The DUF4398 domain-containing protein from an unclassified Verrucomicrobiota organism presents a helical surface crowded with charged and polar side chains. Water already solvates such groups well, so an antibody must repay the cost of displacing it.

Target sequence: MNSKDTIVRNTFLCAVAFALASCATLTKPESDVSFENLRAFEISFVDQYAVLGKRFDAAAFDAKVAEGNAKFQDAMTNEKFKARRPVLKDLADQFKAEAAHLRKKASTGKITKALAAERKRDINDNYEHAIAKKTE

Starting antibody Fv: VH: EVQLLESGGGLVRPGGSLRLSCAASEFLLGFFAMVWVRQAPGKGLEWVSAISNGGRSTYYADSVKSRFTISRDNSKNTLYLQMNSLRAEDTAVYYCARGYTFGRYPPGLWGRGTLVTVSS VL: QSVLTQPPSVSAAPGQKVAVSCSGSSSNFGDSDFSWYQQLPGTAPKLLIYDDDDRPSGIPDRFSGSKSGTSATLGITGLQTGDEADYYCGTWDDSLKEAVFGGGTRLTVL

Folding the sequences together gives this model.
């Protein structure tokens, strides 16, 4: 419900742990938590639409793509994540391109379980790289 | 500008080895699958090898399997091709290319190429 | 093993249109996505068409692609002298885990 309460709680725990000289292992940076949430969304998106079931629902698919685009936009406009905007833009552009490709295949073809697994590995590798990439 | 630049080509004798490098400028290599394609003088394009974003999956044409090794170092923004047991038929311009949307295919952004000549 | 066959050459006058064919030898290509590349003399290849009929940003709409079964076609309308180049088709065979290119077609604009 309230993302500010989550942020304040994590920040508070980090501040308390600072006196113990080991804050980084107790809480994650706020931008890393945001990246993990985006990763979970992209994984769920692949699971939902990569294995074409009995029918393709274009309206539902397009709504899910719009949800994903909004999540990336929210992250990119958040001043707390300003240093991470170039990485966020790269991830957002990849999501848009992948969604467009999947939409074309979902309406006319099949994506196998093996291909879906490969795509999820690529998503996880992208977010691992994004979290590790230092900016500024 | 966004570009790829190959290096490491040259003249080598049969049985020799070379390591090609491909440096990415103004984009992060780690978000893309990468590809090597070669073109022998006066001939067409031949796919050589591909590697996934994180390097977990690698793929090779039968003609180079076991002799060539594709690798990447995303922290250095660089792609590599280690070529061992080189033969005359490996003589070609070697291009690196960035996968366009879905992993290793199709190659979208191409480098300028680097010439490998295998001759006695 | 898998082969994409292209005619060695095609020609037409400026302003005209041409089609370049690409015939696949494997039934596996029926489920594959085709791509097309332009190689101007002395340059690296450039992606023209991907996913059978999509254009990357910056490619004009006078370039078009289509697929029927295991065969693909590149269409070029409003031919310009600058279109004189070699054109390659390509596809990925997921069952063999390999990509393949056609032999190339030389377009001459007379």
């Amino acid at each position: 419900m309230n993302s500010k309460d989550t942020i304040v709680r994590n920040t508070f725990l980090c501040a308390v742990a600072f006196a113990l000289a080991s804050c980084a292992t107790l809480t994650k940076p706020e931008s890393d938590v945001s990246f993990e949430n985006l990763r979970a969304f992209e994984i769920s998106f692949v699971d939902q639409y990569a294995v074409l079931g009995k029918r393709f629902d274009a309206a539902a698919f397009d709504a899910k793509v719009a949800e994903g685009n909004a999540k990336f936009q929210d992250a990119m406009t958040n001043e707390k994540f300003k240093a991470r905007r170039p990485v966020l833009k790269d991830l957002a552009d990849q999501f848009k391109a992948e969604a467009a490709h999947l939409r074309k295949k979902a309406s006319t073809g099949k994506i196998t379980k093996a291909l879906a697994a490969e795509r999820k590995r690529d998503i996880n590798d992208n977010y691992e790289h994004a979290i590790a990439k230092k900016t500024e | 500008e966004v570009q790829l630049l190959e290096s490491g080509g040259g003249l080598v004798r049969p049985g020799g080895s070379l390591r090609l490098s491909c440096a990415a400028s103004e984009f992060l290599l780690g978000f893309f699958a990468m590809v090597w394609v070669r073109q022998a003088p006066g001939k067409g394009l031949e796919w050589v090898s591909a590697i996934s974003n994180g390097g977990r999956s690698t793929y090779y044409a039968d003609s180079v399997k076991s002799r060539f090794t594709i690798s990447r170092d995303n922290s250095k923004n660089t792609l590599y091709l280690q070529m061992n047991s080189l033969r005359a038929e490996d003589t070609a311009v070697y291009y690196c290319a960035r996968g366009y949307t879905f992993g290793r295919y199709p190659p979208g952004l191409w480098g300028r190429g680097t010439l490998v000549t295998v001759s006695s | 093993q898998s082969v994409l066959t292209q005619p060695p050459s095609v020609s037409a006058a400026p302003g005209q249109k041409v089609a370049v064919s690409c015939s696949g030898s494997s039934s596996n290509f029926g489920d594959s996505d085709f791509s097309w590349y332009q190689q101007l003399p002395g340059t690296a290849p450039k992606l023209l068409i991907y996913d059978d009929d999509d254009r990357p940003s910056g490619i004009p709409d006078r370039f078009s692609g289509s697929k029927s079964g295991t065969s693909a076609t590149l269409g070029i309308t409003g031919l310009q002298t600058g279109d004189e180049a070699d054109y390659y088709c390509g596809t990925w065979d997921d069952s063999l885990k390999e990509a393949v290119f056609g032999g190339g077609t030389r377009l001459t604009v007379l």

All structures and binding effects here are computed predictions, not experimental findings. Antibody residues are marked HC (heavy chain) or LC (light chain), unmarked residues belong to the target, and numbering is sequential along each chain. Each mutant is made from, and compared with, the best design so far, called the baseline.

## Mutant 1: HC R104->N

HC R104, in CDR-H3, forms a salt bridge with E118. The binder with asparagine here is predicted to underperform the baseline by a wide margin.

HC N104 makes no lasting contact, and the antibody shifts on the target. The loss may reflect that shift as much as the missing charge pair.

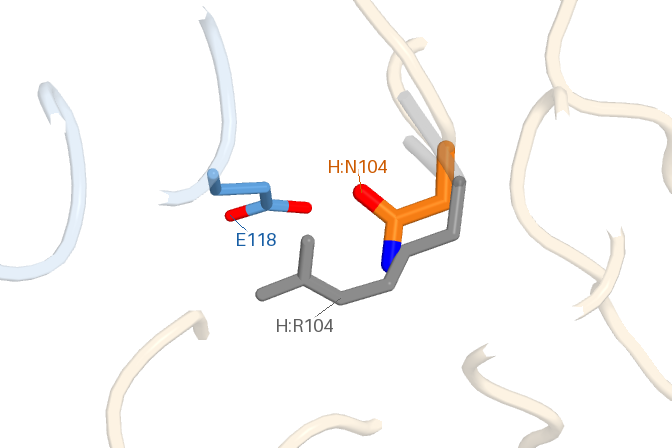
HC R104->N near E118, with the old side chain gray, the new one orange and target residues blue. Only one of the repeated predictions is pictured each time, with dashes for its possible hydrogen bonds; a bond that most other predictions lack is treated as absent in the text.

## Mutant 2: HC L28->T

HC L28, in CDR-H1, rests against K133. The predicted verdict on threonine is improved binding, and this mutant becomes the baseline.

HC T28 hydrogen-bonds to D90. Its short, hydroxyl-bearing side chain probably suits this charged spot because it offers the carboxylate a partner that leucine's cannot.

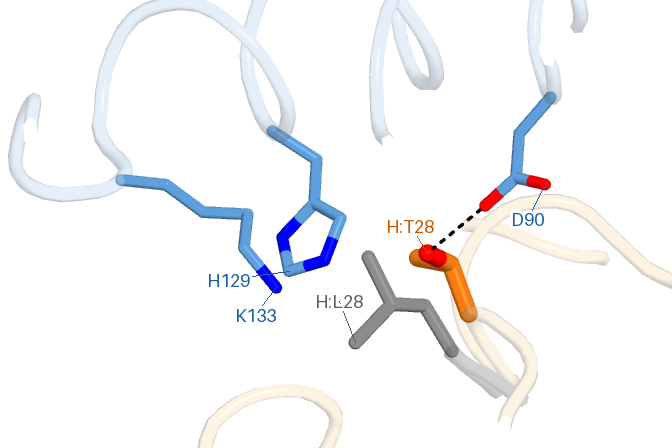
HC L28->T with D90, H129 and K133.

## Mutant 3: HC F31->N

HC F31, in CDR-H1, nestles among V87, D90, L91, N126, H129 and A130, with a backbone hydrogen bond to Q94. Put simply, asparagine is expected to make this binder stick far less tightly.

The mutant cannot be placed reliably on the target. A small amide probably fails to cover the nonpolar surface that lies under the ring.

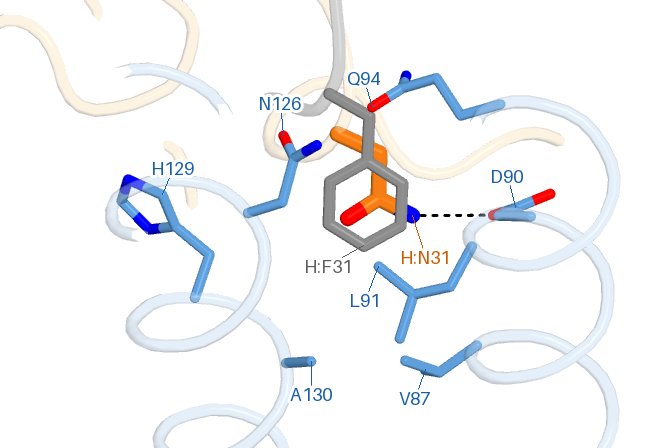
HC F31->N amid V87, L91, N126 and A130.

## Mutant 4: HC R56->S

HC R56, in CDR-H2, lies along R121 and forms a salt bridge with D125. The serine mutant is predicted to underperform the baseline.

HC S56 hydrogen-bonds to D125, probably a weaker substitute for the charge pair. HC N53 also loses its hydrogen bond to the D122 backbone, and LC D94 comes near the similarly charged E118.

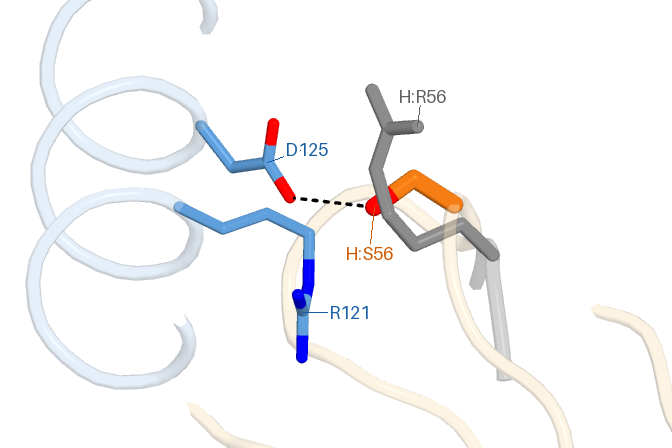
HC R56->S with R121 and D125.

## Mutant 5: HC G103->M

HC G103, in CDR-H3, only grazes R119 and D122. The computed verdict on methionine is essentially unchanged binding, so glycine stays.

HC M103 leans against H101. The cost of ordering a flexible side chain may cancel whatever this contact adds.

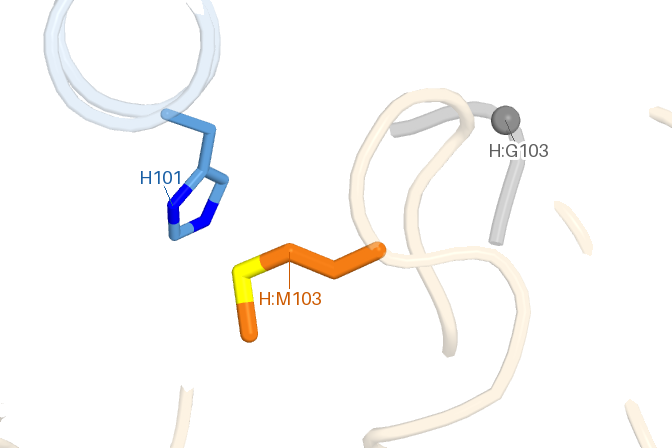
HC G103->M near H101, with the old binder laid onto the new pose.

## Mutant 6: HC T28->K

HC T28 holds a hydrogen bond to D90. Lysine is predicted to make the binder stick much less tightly.

HC K28 merely brushes V87, D90 and K133. An acid nearby does not guarantee a salt bridge: lysine may be too long to engage D90, and K133 may repel it.

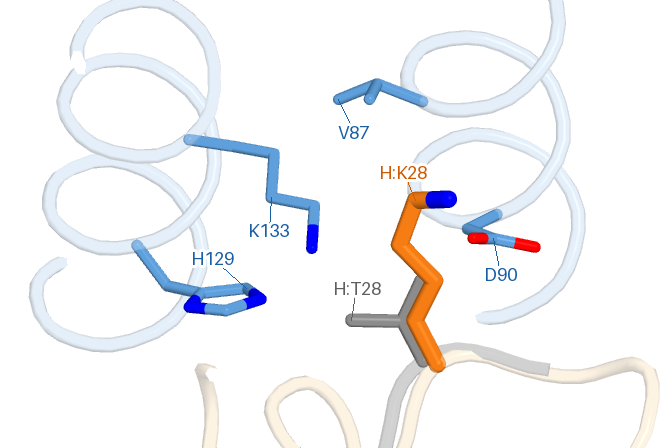
HC T28->K with V87, D90 and K133.

## Mutant 7: HC R56->N

This edit replaces the arginine that contacts R121 and pairs with D125. The binder with asparagine falls far short of the baseline in predicted binding.

HC N56 scarcely reaches D125, and the bond from HC N53 to the D122 backbone disappears again. The short, neutral amide seems to lack both the reach and the charge.

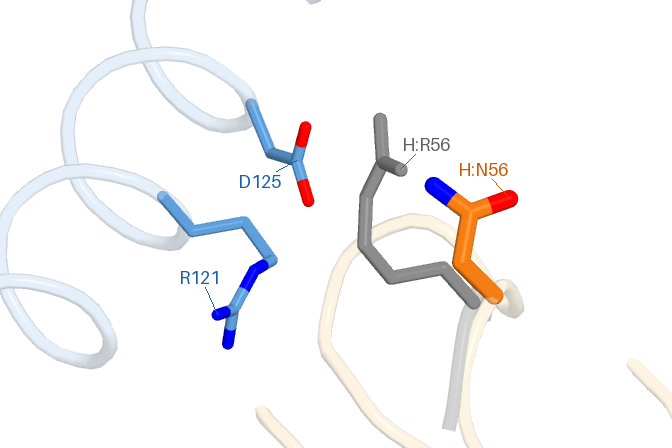
HC R56->N beside R121 and D125.

## Mutant 8: HC F31->M

The HC F31 ring covers the patch around V87, L91 and A130. The predicted verdict on methionine is sharply reduced binding.

HC M31 still touches L91, N126 and A130 but gives up the other contacts, including the backbone bond to Q94. LC D54 also loses its salt bridge with K104. Hydrophobicity alone appears insufficient, perhaps because a flexible, unbranched chain fits poorly.

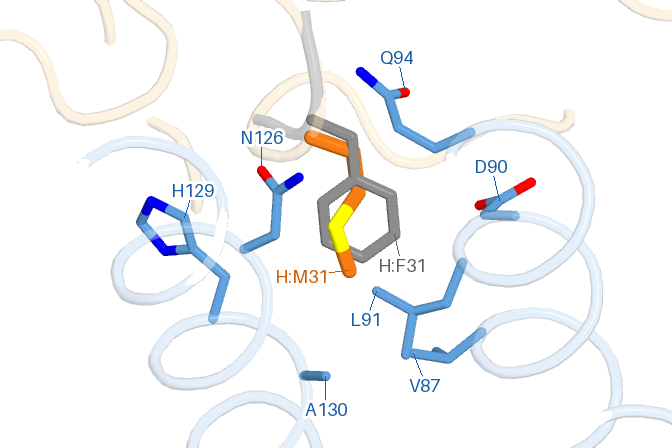
HC F31->M with L91, Q94, N126 and A130.

## Mutant 9: HC G103->N

HC G103 sits at the fringe of R119 and D122. With asparagine, the binder is expected to stick about as tightly as before, and the baseline stands.

HC N103 finds no consistent partner. Together with the methionine result, this suggests a position with spare room and little influence.

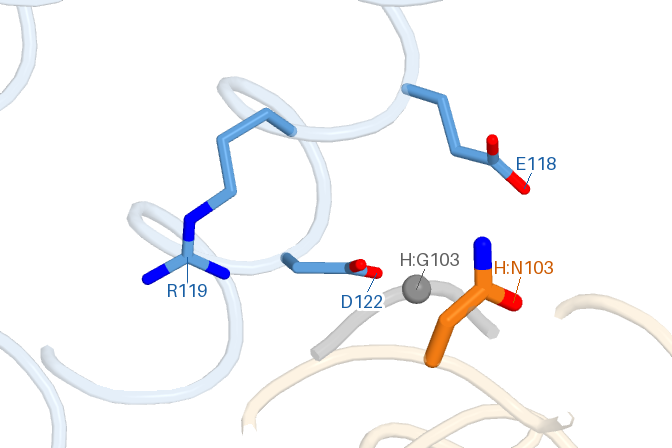
HC G103->N with E118, R119 and D122.

## Mutant 10: HC R56->Q

HC R56 extends along R121 to place its charge by D125. The binder with glutamine is predicted to underperform the baseline.

HC Q56 makes only glancing contact with D125, and HC N53 again loses its bond to the D122 backbone. Every neutral replacement tried shares that loss, suggesting that the salt bridge also steadies the loop.

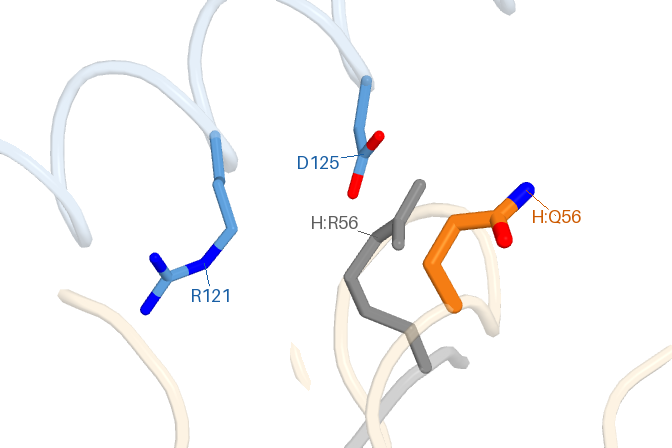
HC R56->Q next to R121 and D125.

## Mutant 11: HC R104->A

In the current baseline, HC R104 has no persistent target contact. The computed verdict on alanine is roughly unchanged binding, so arginine stays.

HC A104 is equally unengaged. Elsewhere, HC F31 gains a backbone hydrogen bond to N126, while HC F102 gains one to E98 and meets Q94. Arginine thus seems dispensable here. The earlier asparagine edit acts on a different baseline, so the results do not cleanly compare the replacements.

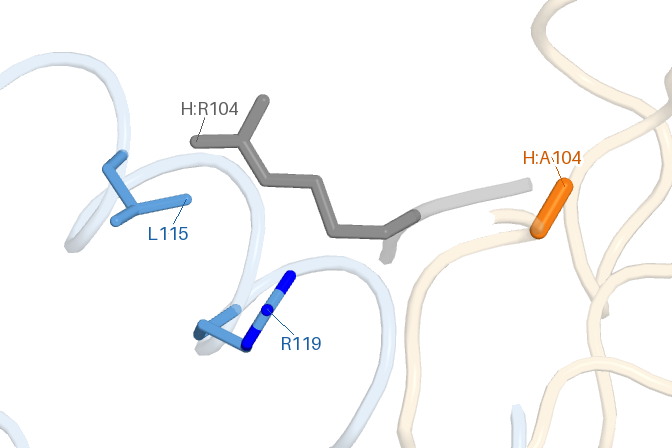
HC R104->A with L115 and R119.

## Mutant 12: HC G30->Y

HC G30, in CDR-H1, lightly skims N126 and H129. Put simply, tyrosine is predicted to make this binder stick less tightly.

HC Y30 settles against H129, a contact that does not explain the loss. The loop may need glycine's small size or backbone freedom.

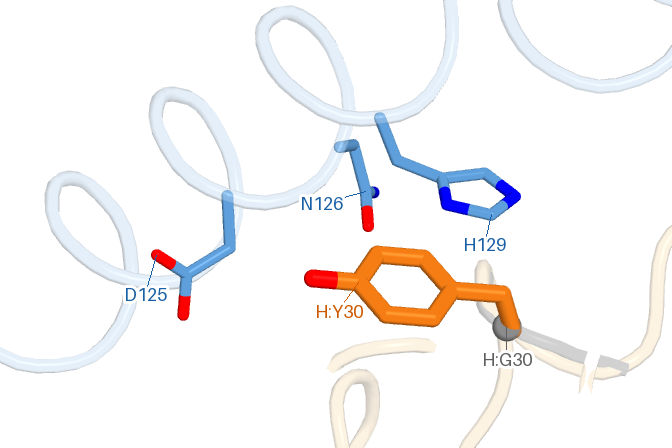
HC G30->Y with D125, N126 and H129.

## Mutant 13: HC F31->S

HC F31 spans the surface from V87 and L91 to H129 and A130. The serine mutant trails the baseline heavily in modelled binding.

No trustworthy bound arrangement emerges. Like asparagine, serine is probably too small and polar for this patch.

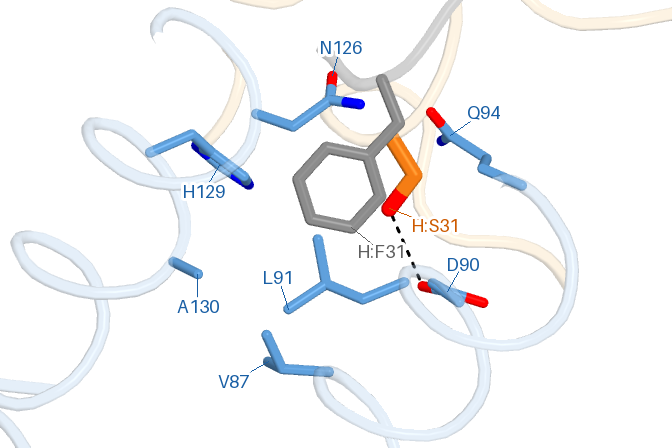
HC F31->S amid V87, L91, H129 and A130.

## Mutant 14: HC T28->P

The edit removes the threonine that hydrogen-bonds to D90. The predicted verdict on proline is greatly reduced binding.

HC P28 keeps only faint contact with D90 and K133. Proline has neither a hydroxyl nor a backbone NH to donate, which likely explains the loss, and its ring may also distort the loop.

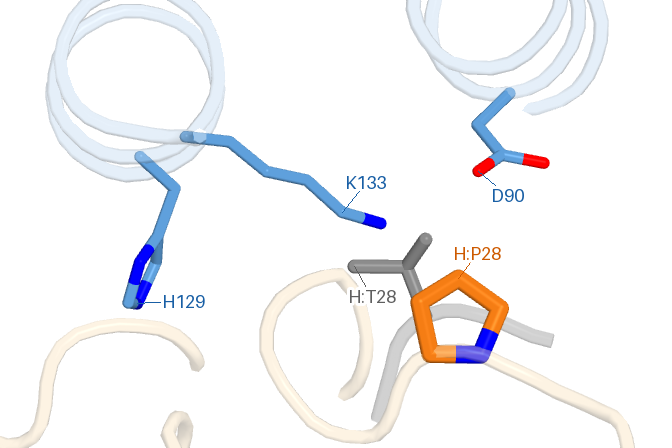
HC T28->P with D90, H129 and K133.

## Mutant 15: HC F31->L

HC F31 contacts V87, D90, L91, N126, H129 and A130, alongside its backbone bond to Q94. Leucine is predicted to make the binder stick more tightly, and it joins HC T28 in the baseline.

HC L31 fits against D90, L91 and N126, keeps the Q94 bond and adds a backbone hydrogen bond to N126. Elsewhere, HC T28 meets K133, HC T101 meets A97, and LC D51 shifts its packing from K104 to H101. The compact, branched side chain may seat the whole antibody better, even though it covers less of the patch.

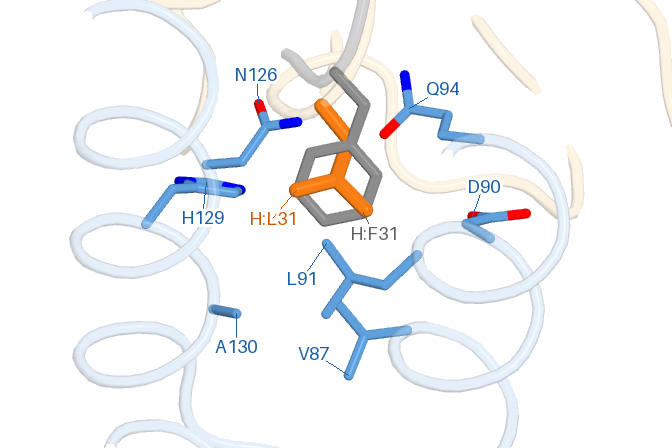
HC F31->L with D90, L91, Q94 and N126.

## Mutant 16: HC L31->Q

HC L31 lies against D90, L91 and N126, with backbone bonds to Q94 and N126. The binder with glutamine is predicted to underperform the baseline severely.

Its placement is too uncertain to assign contacts. Glutamine is close to leucine in size, so its polarity and different shape are the likely causes.

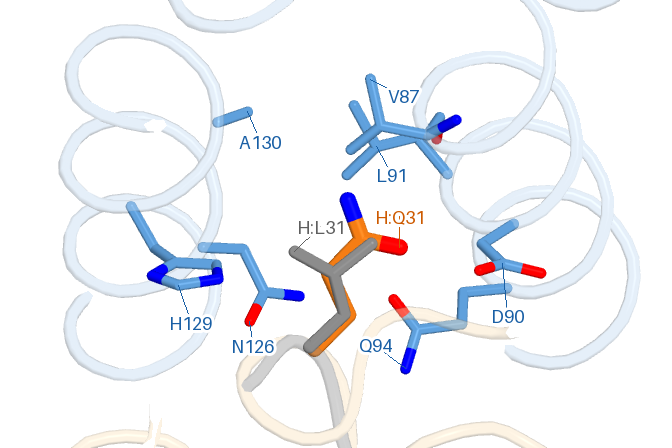
HC L31->Q near D90, L91 and N126, with the mutant laid onto the earlier design's pose.

## What this target wants

The best design carries HC L28->T/F31->L and is predicted to bind far better than the starting antibody, with a confidently modelled interface.

Final sequence: VH: EVQLLESGGGLVRPGGSLRLSCAASEFTLGLFAMVWVRQAPGKGLEWVSAISNGGRSTYYADSVKSRFTISRDNSKNTLYLQMNSLRAEDTAVYYCARGYTFGRYPPGLWGRGTLVTVSS VL: QSVLTQPPSVSAAPGQKVAVSCSGSSSNFGDSDFSWYQQLPGTAPKLLIYDDDDRPSGIPDRFSGSKSGTSATLGITGLQTGDEADYYCGTWDDSLKEAVFGGGTRLTVL

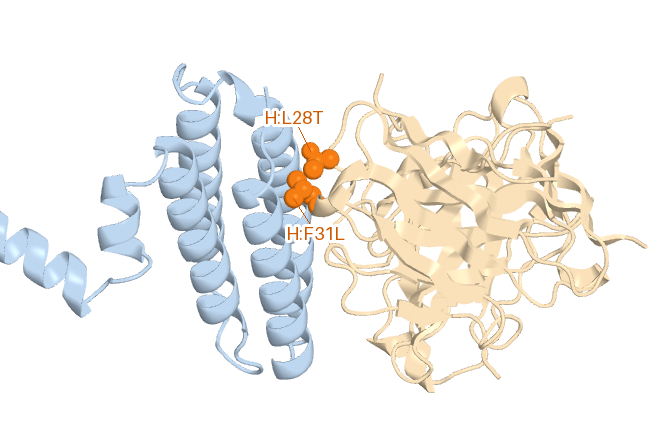
The final complex, with the target pale blue, the binder pale orange and the HC L28->T/F31->L side chains as orange spheres.

The predictions favor a well-fitting hydrophobic anchor at HC 31, against L91: leucine first, then phenylalanine. They favor a short hydrogen-bond donor, threonine, at HC 28 for D90, and arginine's long, positive side chain at HC 56 for D125.

Other modelled contacts remain untested by edits. HC F32 lies against D90 and Q94, HC N53 bonds to D122 and N126, and HC F102 rests on E98 and R119. Acidic residues meet the target's lysines, with LC D33 pairing with K105, and LC D53 and LC D54 with K104.

The predictions argue against polar residues or methionine at HC 31, lysine or proline at HC 28, shorter neutral residues at HC 56, and tyrosine at HC 30. HC 103 accepts methionine or asparagine without benefit, while HC 104 tolerates alanine but fares poorly as asparagine in the starting antibody.